# Nanobody mutations against a bacterial cupin

Target, a bacterial cupin: MRITRKGEFPGFPGSPDNFTGDVTFTDIYMTDEPGRIVGGTVKFSAGARTHWHSHPFGQILIVTEGTGWTQCEGQERVEINEGDIITCPSDIRHWHGATSATGMTHIAVAEGIDGAYADWQEPVTDEQYLN

Starting nanobody, numbered sequentially along the chain: EVQLVESGGGLVQAGGFLRLSCELRGSSFSIYKDAWFRQAPGKEREFVAGMLSNGATTEFVKGRFTISRDNAKSTVYLQMSSLKPEDTAIYFCARGFGLFGNFHEVEFPYWGRGTQVTVSS

Predicted starting complex, target first:
């Protein structure tokens, strides 16, 4: 059994290849092999969001603080709030992040495959994000 | 705790070969990535080669530098060939979480102390 205590993980910033704006991973969690569960606690400053991406086996988001936005391709952007649980279907392009006015923090959990858990794509433009 | 220890650096003539080693301790992540970076005096640290946990590699110095891993020894290698004076740098190994398929420096929370490689003409 491995316990990571609050504050023990040093954290790291989200890469501009995968995120727009200020994003911080405050925790990372995963099962050891042969497990495939991977997750992180991700803090988005106002205006910050992921690029468009998809997951081969879907993704679960749990909003732990603040208010954010999410959008699956082909659907309208929706607001997500503290306590909400979002189940994103497999292989559908989506994005998520904070609103333009406030920050947001969520837990994200997905399954990894062949050393990867997501297919990262182009940035979400300001027009897409604000609409 | 994760610890990385590089070895195998030194002075070598242009056209020569070196193999760098990086011993990784305290890591059992199911999804990880390993990489070599280098920093020449007065330059920014730059990516050299990387490997995902599934064995997929990306090599910036094509045809000359090859990354490999021996899981039984918990060791990552950088095989360097046809060395040039411009390859002179401190070489660092790093381990990160394999959450993303790229090798940007910011995605690596764990670093070794580095090993000096000097290539003379």
């Amino acid at each position: 059994m491995r316990i990571t205590r609050k504050g023990e993980f040093p954290g790291f910033p989200g890469s501009p290849d995968n995120f727009t704006g200020d994003v911080t991973f405050t925790d990372i969690y995963m099962t050891d092999e042969p497990g495939r569960i991977v997750g992180g606690t991700v803090k988005f400053s106002a205006g910050a969001r992921t690029h468009w991406h998809s997951h081969p086996f879907g993704q679960i988001l749990i909003v732990t603080e603040g208010t954010g936005w999410t959008q699956c391709e082909g659907q309208e952007r929706v607001e997500i709030n503290e306590g909400d649980i979002i189940t994103c279907p497999s292989d559908i392009r989506h994005w998520h992040g904070a609103t333009s006015a406030t920050g947001m923090t969520h837990i994200a959990v997905a399954e990894g495959i062949d050393g990867a858990y997501a297919d990262w794509q182009e940035p979400v433009t300001d027009e897409q994000y604000l609409n | 705790e994760v610890q990385l220890v590089e070895s195998g650096g030194g002075l070598v003539q242009a056209g020569g070969f070196l193999r760098l080693s990086c011993e990784l301790r305290g890591s059992s992540f199911s999804i990880y990535k390993d990489a070599w970076f280098r920093q020449a005096p007065g330059k920014e640290r730059e990516f050299v080669a990387g490997m995902l946990s599934n064995g997929a590699t990306t090599e910036f110095v094509k045809g000359r530098f090859t990354i490999s891993r021996d899981n039984a020894k918990s060791t990552v290698y950088l095989q360097m060939s046809s060395l040039k004076p411009e390859d002179t740098a401190i070489y660092f190994c790093a381990r990160g979480f394999g959450l993303f398929g790229n090798f940007h420096e910011v995605e690596f929370p764990y670093w070794g102390r580095g090993t000096q490689v000097t290539v003379s003409s």

All structures and outcomes here are model predictions, not experimental measurements.

## Round 1: Gly98Ser, Leu99Val, Glu107Asp

These CDR3 mutations come out behind the parent (the best design so far) in the prediction. In the parent, Leu99 rests against target Phe25, Ile28 and Tyr117, Glu107 meets target Ser15, and Gly98 grazes target Gly115. The variant cannot be placed reliably. Shortening Leu99 may cost hydrophobic contact, but the three effects are inseparable.

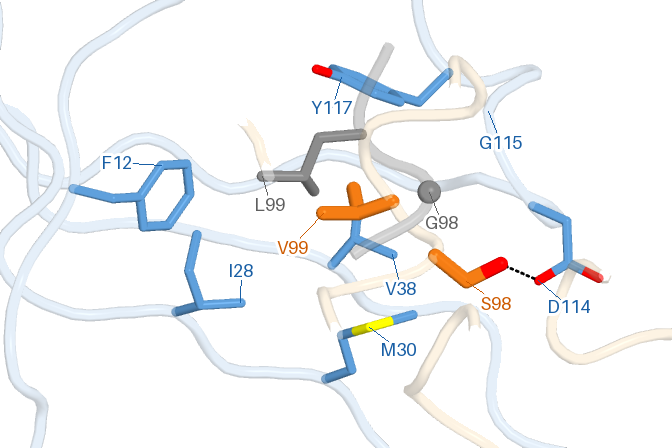
Leu99Val and Gly98Ser near target Ile28, Gly115 and Tyr117, with old side chains gray, new ones orange and target residues blue. Dashes in these pictures mark polar contacts in a single prediction; the discussion ignores those that don't recur across predictions.

## Round 2: Phe29Trp, Ile31Pro

This CDR1 pair scores level with the parent and is not kept. Trp29 touches target Met30, as phenylalanine does. Pro31 retains target Met30 and Val38 and trades Gly115 for Tyr117, while binder Ser30 loses its hydrogen bond to the target Thr31 backbone. Largely preserved nonpolar contact may explain the tie.

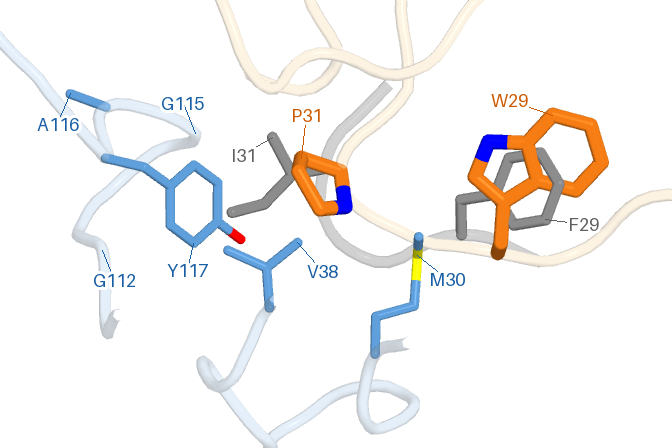
Ile31Pro and Phe29Trp with target Met30, Val38 and Tyr117.

## Round 3: Ser30Ala

The predicted effect is neutral, and the parent stays. Ser30 hydrogen-bonds to the target Thr31 backbone and touches target Asp32. Alanine gives up Asp32 but bonds to Thr31 through its own backbone, and binder Leu99 gains target Met30. The serine hydroxyl appears dispensable.

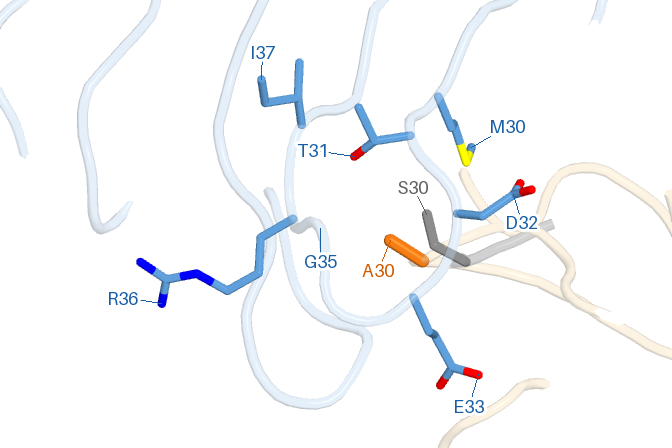
Ser30Ala with target Thr31 and Asp32.

## Round 4: Leu99Asp

The variant is predicted to bind more weakly, and no dependable binding mode emerges. Aspartate puts a charge where leucine meets target Phe25, Ile28 and Tyr117. Stripping water from a carboxylate is costly, and this largely nonpolar patch probably offers little in return.

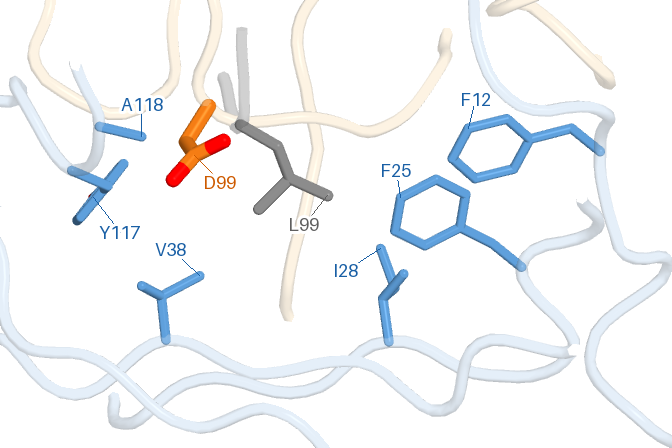
Leu99Asp with target Phe25, Ile28 and Tyr117.

## Round 5: Phe100Tyr, Asn102Leu

This CDR3 pair scores below the parent. Phe100 normally sits among target Asn18, Phe19, Phe25 and Trp120, while Asn102 only brushes target Ser15, Asp17 and Asn18. The variant's placement is uncertain. An added hydroxyl may fit the aromatic cluster poorly, though Leu102 could also be responsible.

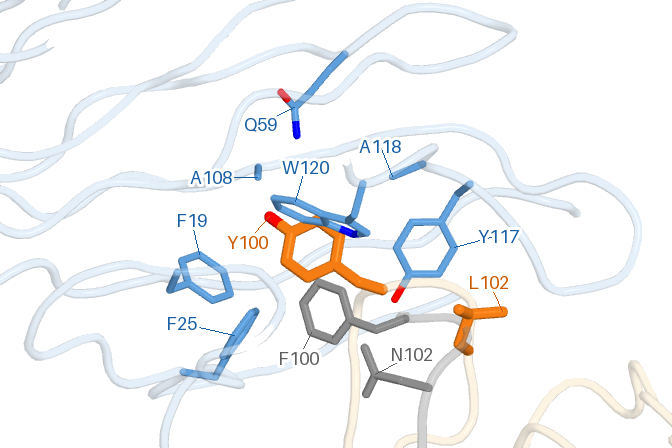
Phe100Tyr and Asn102Leu with target Phe19, Phe25 and Trp120.

## Round 6: Ser30Asp, Leu99Ala, Phe100Glu

Together these have a negative predicted effect and leave the complex poorly defined. Alanine removes most of the side chain facing target Phe25 and Ile28, glutamate replaces the ring beside target Phe19 and Trp120, and Asp30 brings acid near target Asp32. Each is a plausible liability.

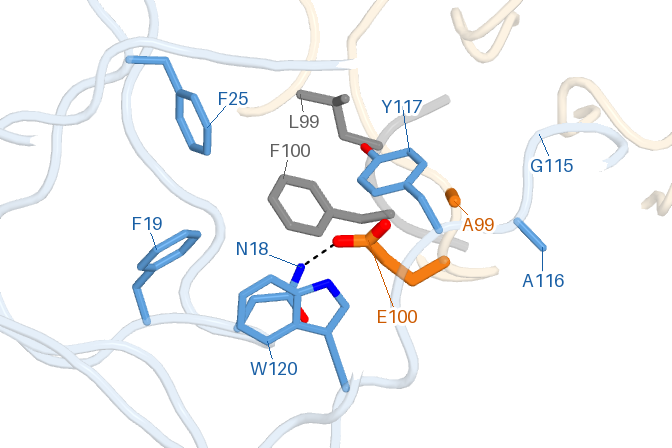
Phe100Glu and Leu99Ala with target Phe19, Phe25, Tyr117 and Trp120.

## Round 7: Ser30Arg, Phe97Arg, Tyr110His

The prediction puts this variant behind the parent, without a trustworthy pose. In the parent's CDR3, Phe97 lies against target Phe9, Phe12, Ile28 and Met30, and Tyr110 skims target Phe9. Charge on that hydrophobic surface may be the problem, but neither Arg30 nor His110 can be judged separately.

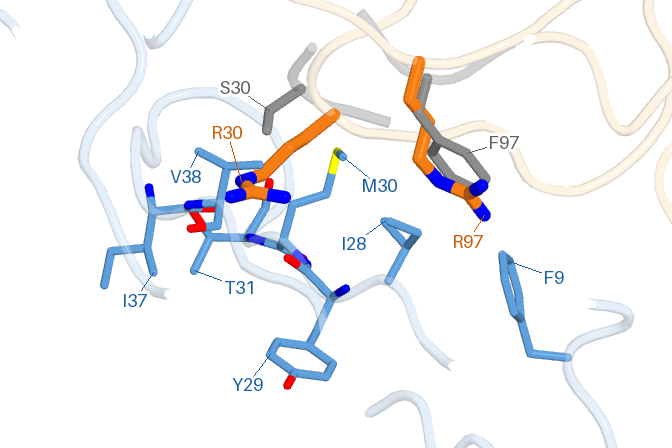
Ser30Arg and Phe97Arg, laid onto the parent's pose, with target Phe9, Ile28, Met30 and Thr31.

## Round 8: Ser53Thr, Phe97Leu

Weaker binding is predicted for this pair, and the model settles on no clear arrangement. Ser53, in CDR2, has only marginal contact with target Gly115, and leucine keeps position 97 nonpolar opposite target Phe9 and Phe12. The parent's contacts do not explain the loss.

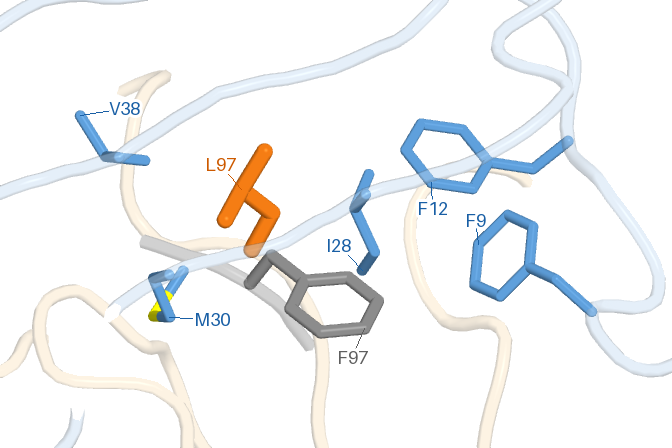
Phe97Leu with target Phe9, Phe12, Ile28 and Met30.

## Round 9: Ile31Phe

This mutation comes out ahead in the prediction and becomes the parent. Phenylalanine keeps isoleucine's contacts with target Met30, Val38 and Gly115 and also reaches Arg36 and Gly112. Binder Ser30 gains a hydrogen bond to the target Gly35 backbone. The ring probably covers this site more fully.

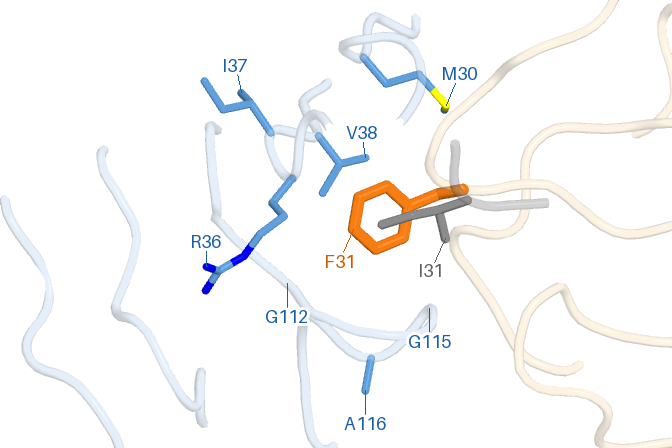
Ile31Phe with target Met30, Arg36, Val38 and Gly112.

## Round 10: Ser27Tyr, Phe97Pro

Predicted binding is tighter, and both mutations carry forward. In CDR1, Ser27 has no lasting target contact, whereas Tyr27 lies along target Arg2 and hydrogen-bonds to it and to Asp32. Position 97 shifts from target Phe9, Ile28 and Met30 to Phe12 and Ile28.

Binder Phe29 leaves target Arg2 for Phe9 and Ile28, perhaps using room freed by proline. Binder Asn54 gains a hydrogen bond to the target Asp114 backbone, while CDR1 loses backbone bonds with target Thr31 and Glu33. Neither mutation can be credited alone.

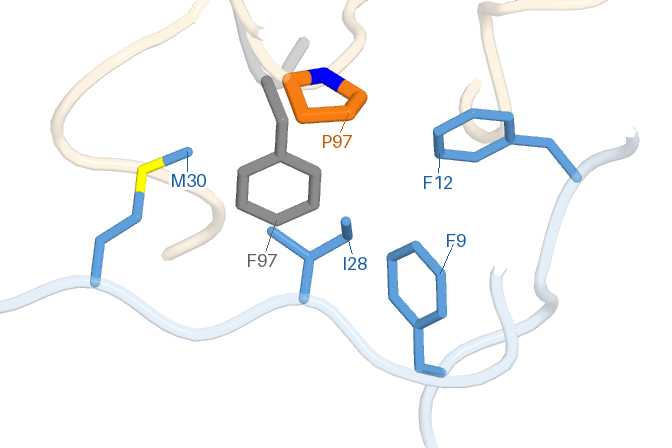
Phe97Pro with target Phe9, Phe12, Ile28 and Met30.

## Round 11: Leu99Ile, Val106Ile

These CDR3 mutations score above the parent and are adopted. Ile99 keeps target Ile28 and gains Val38, giving up Phe25 and Tyr117, including a backbone hydrogen bond to the latter. Ile106 adds target Ser15 to valine's contact with Pro13. Binder Ser30 gains a hydrogen bond to target Asp32, while Phe31 loses target Gly112 and Gly115. Better nonpolar fit is plausible, but the mixed changes do not pinpoint a cause.

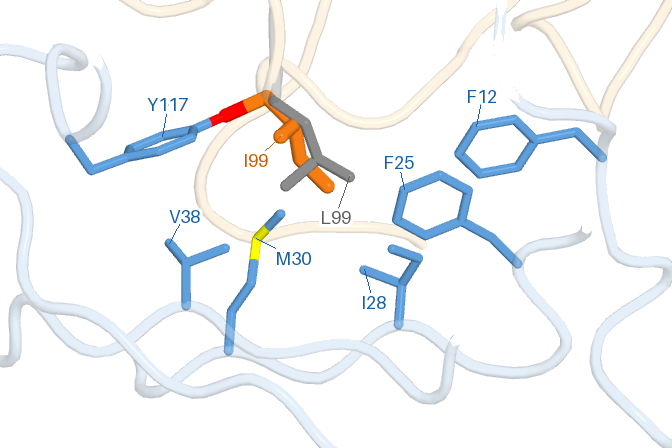
Leu99Ile with target Phe25, Ile28, Val38 and Tyr117.

## Round 12: Tyr27Ala, Phe31Tyr, Phe100Lys

The predicted effect is strongly negative, with no credible pose. Alanine removes the side chain bonded to target Arg2, and tyrosine adds a hydroxyl to the ring facing target Met30, Arg36 and Val38. Lysine puts charge where Phe100 meets target Phe12, Phe19, Phe25 and Trp120. All three could contribute.

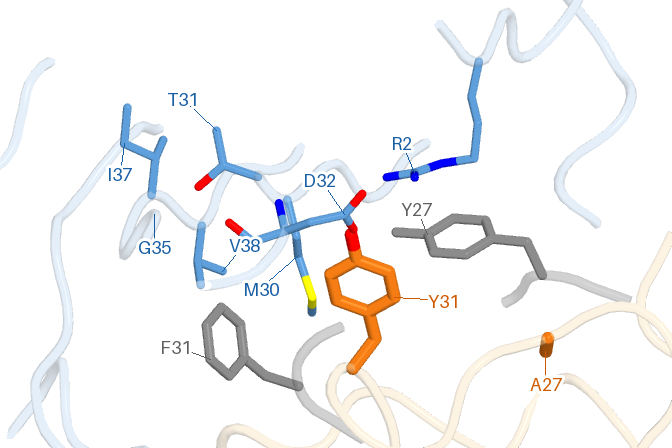
Phe31Tyr and Tyr27Ala, laid onto the parent's pose, with target Arg2, Met30 and Val38.

## Round 13: Phe29Tyr, Phe31Pro

This pair falls far behind the parent in the prediction. Tyr29 keeps target Phe9 but loses Ile28 and Met30. Pro31 keeps target Met30 and exchanges Arg36 and Val38 for Tyr117. Binder Ser30 loses target Met30 and its hydrogen bonds to Thr31 and Asp32, so CDR1 appears to loosen broadly. Pro31 is tolerated in round 2, but there it replaces isoleucine and accompanies Trp29.

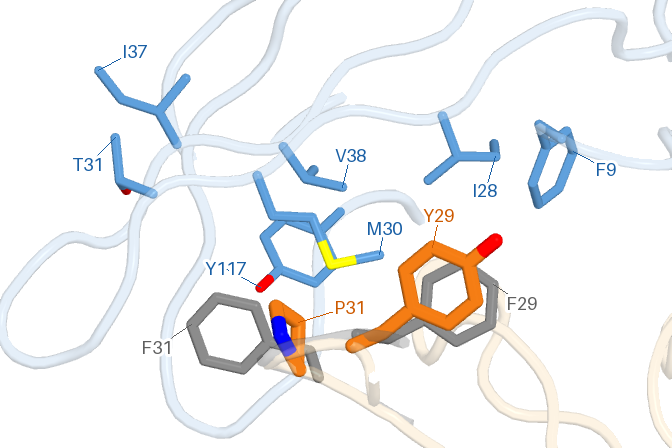
Phe31Pro and Phe29Tyr with target Phe9, Ile28, Met30 and Val38.

## Round 14: Ile106Phe

Phenylalanine scores below isoleucine and is not kept. Both touch target Pro13 and Ser15. Binder His104 gains a hydrogen bond to target Asp17 and binder Pro109 gains target Pro10, while binder Glu107 loses target Ser15. These contacts do not clearly explain the decline; a rigid ring may suit this loop less well than an aliphatic chain.

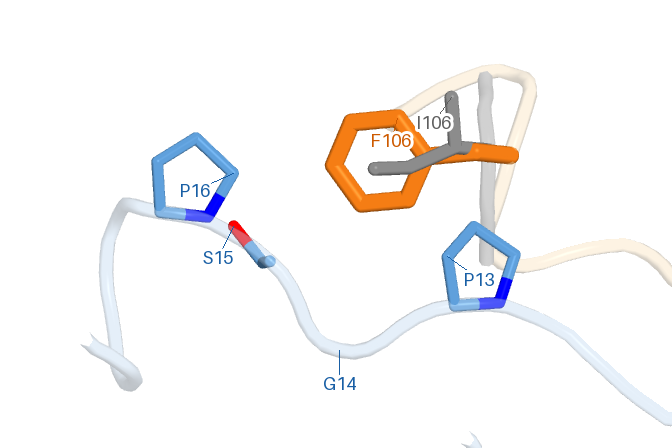
Ile106Phe with target Pro13, Gly14, Ser15 and Pro16.

## Round 15: Ser30Arg, Phe31Leu, Ile106Met

This variant is predicted to bind more tightly and replaces the parent. Where serine bonds to target Thr31 and Asp32, Arg30 hydrogen-bonds to the backbone of target Thr31, Gly35, Arg36, Ile37 and Gly112 and lies against Asp32, Glu33 and Arg36. Its long, positive side chain suits backbone carbonyls and acidic neighbours, suggesting that the setback in round 7 owes more to the other mutations or the different parent.

Leu31 keeps target Met30 and moves from Arg36 and Val38 to Gly112, Ile113 and Asp114. Met106 adds target Pro16 to Pro13 and Ser15. Binder His104 bonds to target Asp17 and binder Pro109 meets target Pro10, as in round 14. No mutation's share is isolated.

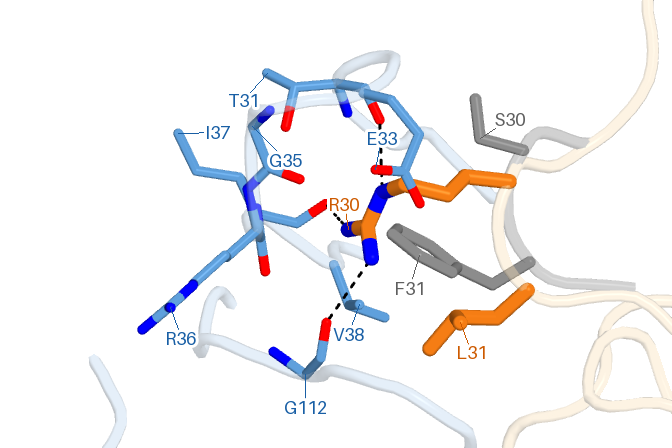
Ser30Arg and Phe31Leu with target Thr31, Gly35, Arg36, Ile37 and Gly112.

## Final design

The round 15 design is the best overall, scoring far above the start with a confidently modelled interface. It carries Ser27Tyr, Ser30Arg, Ile31Leu, Phe97Pro, Leu99Ile and Val106Met.

Final sequence: EVQLVESGGGLVQAGGFLRLSCELRGYSFRLYKDAWFRQAPGKEREFVAGMLSNGATTEFVKGRFTISRDNAKSTVYLQMSSLKPEDTAIYFCARGPGIFGNFHEMEFPYWGRGTQVTVSS

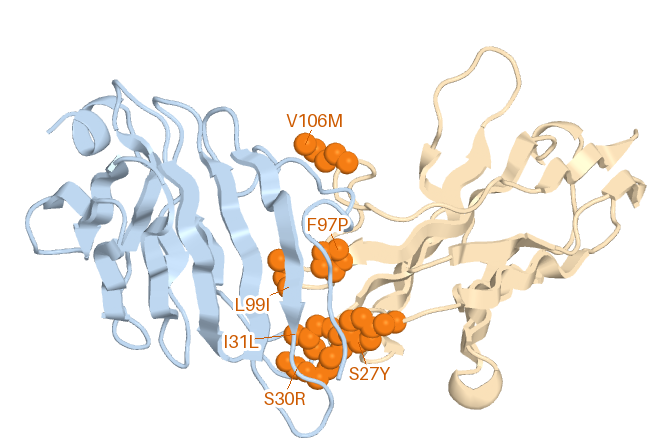
The final complex, with the target pale blue, the binder pale orange and side chains that differ from the start as orange spheres.

## What the target wants from a binder

The predictions favor nonpolar side chains across the target's hydrophobic surface: binder Phe29 against target Phe9, Ile28 and Met30, Pro97 against Phe12 and Ile28, and isoleucine or leucine at 99 near Tyr117. Binder Phe100, among target Phe19, Phe25 and Trp120, is best retained, although it is only ever replaced alongside other mutations. Binder position 31 does well with phenylalanine, or leucine alongside Arg30, and 106 with isoleucine or methionine along target Pro13 to Pro16.

The favored polar contacts join binder Arg30 to the target backbone around Thr31 to Ile37 and Gly112, and binder His104 to target Asp17. Binder Tyr27 lies against target Arg2.

The clearest choices to avoid are aspartate at binder position 99 and phenylalanine at 106, each unfavorable alone. Charge at 97 or 100, leucine at 97, shorter side chains at 99, and tyrosine at 29, 31 or 100 are also disfavored, though only on evidence from combined mutations.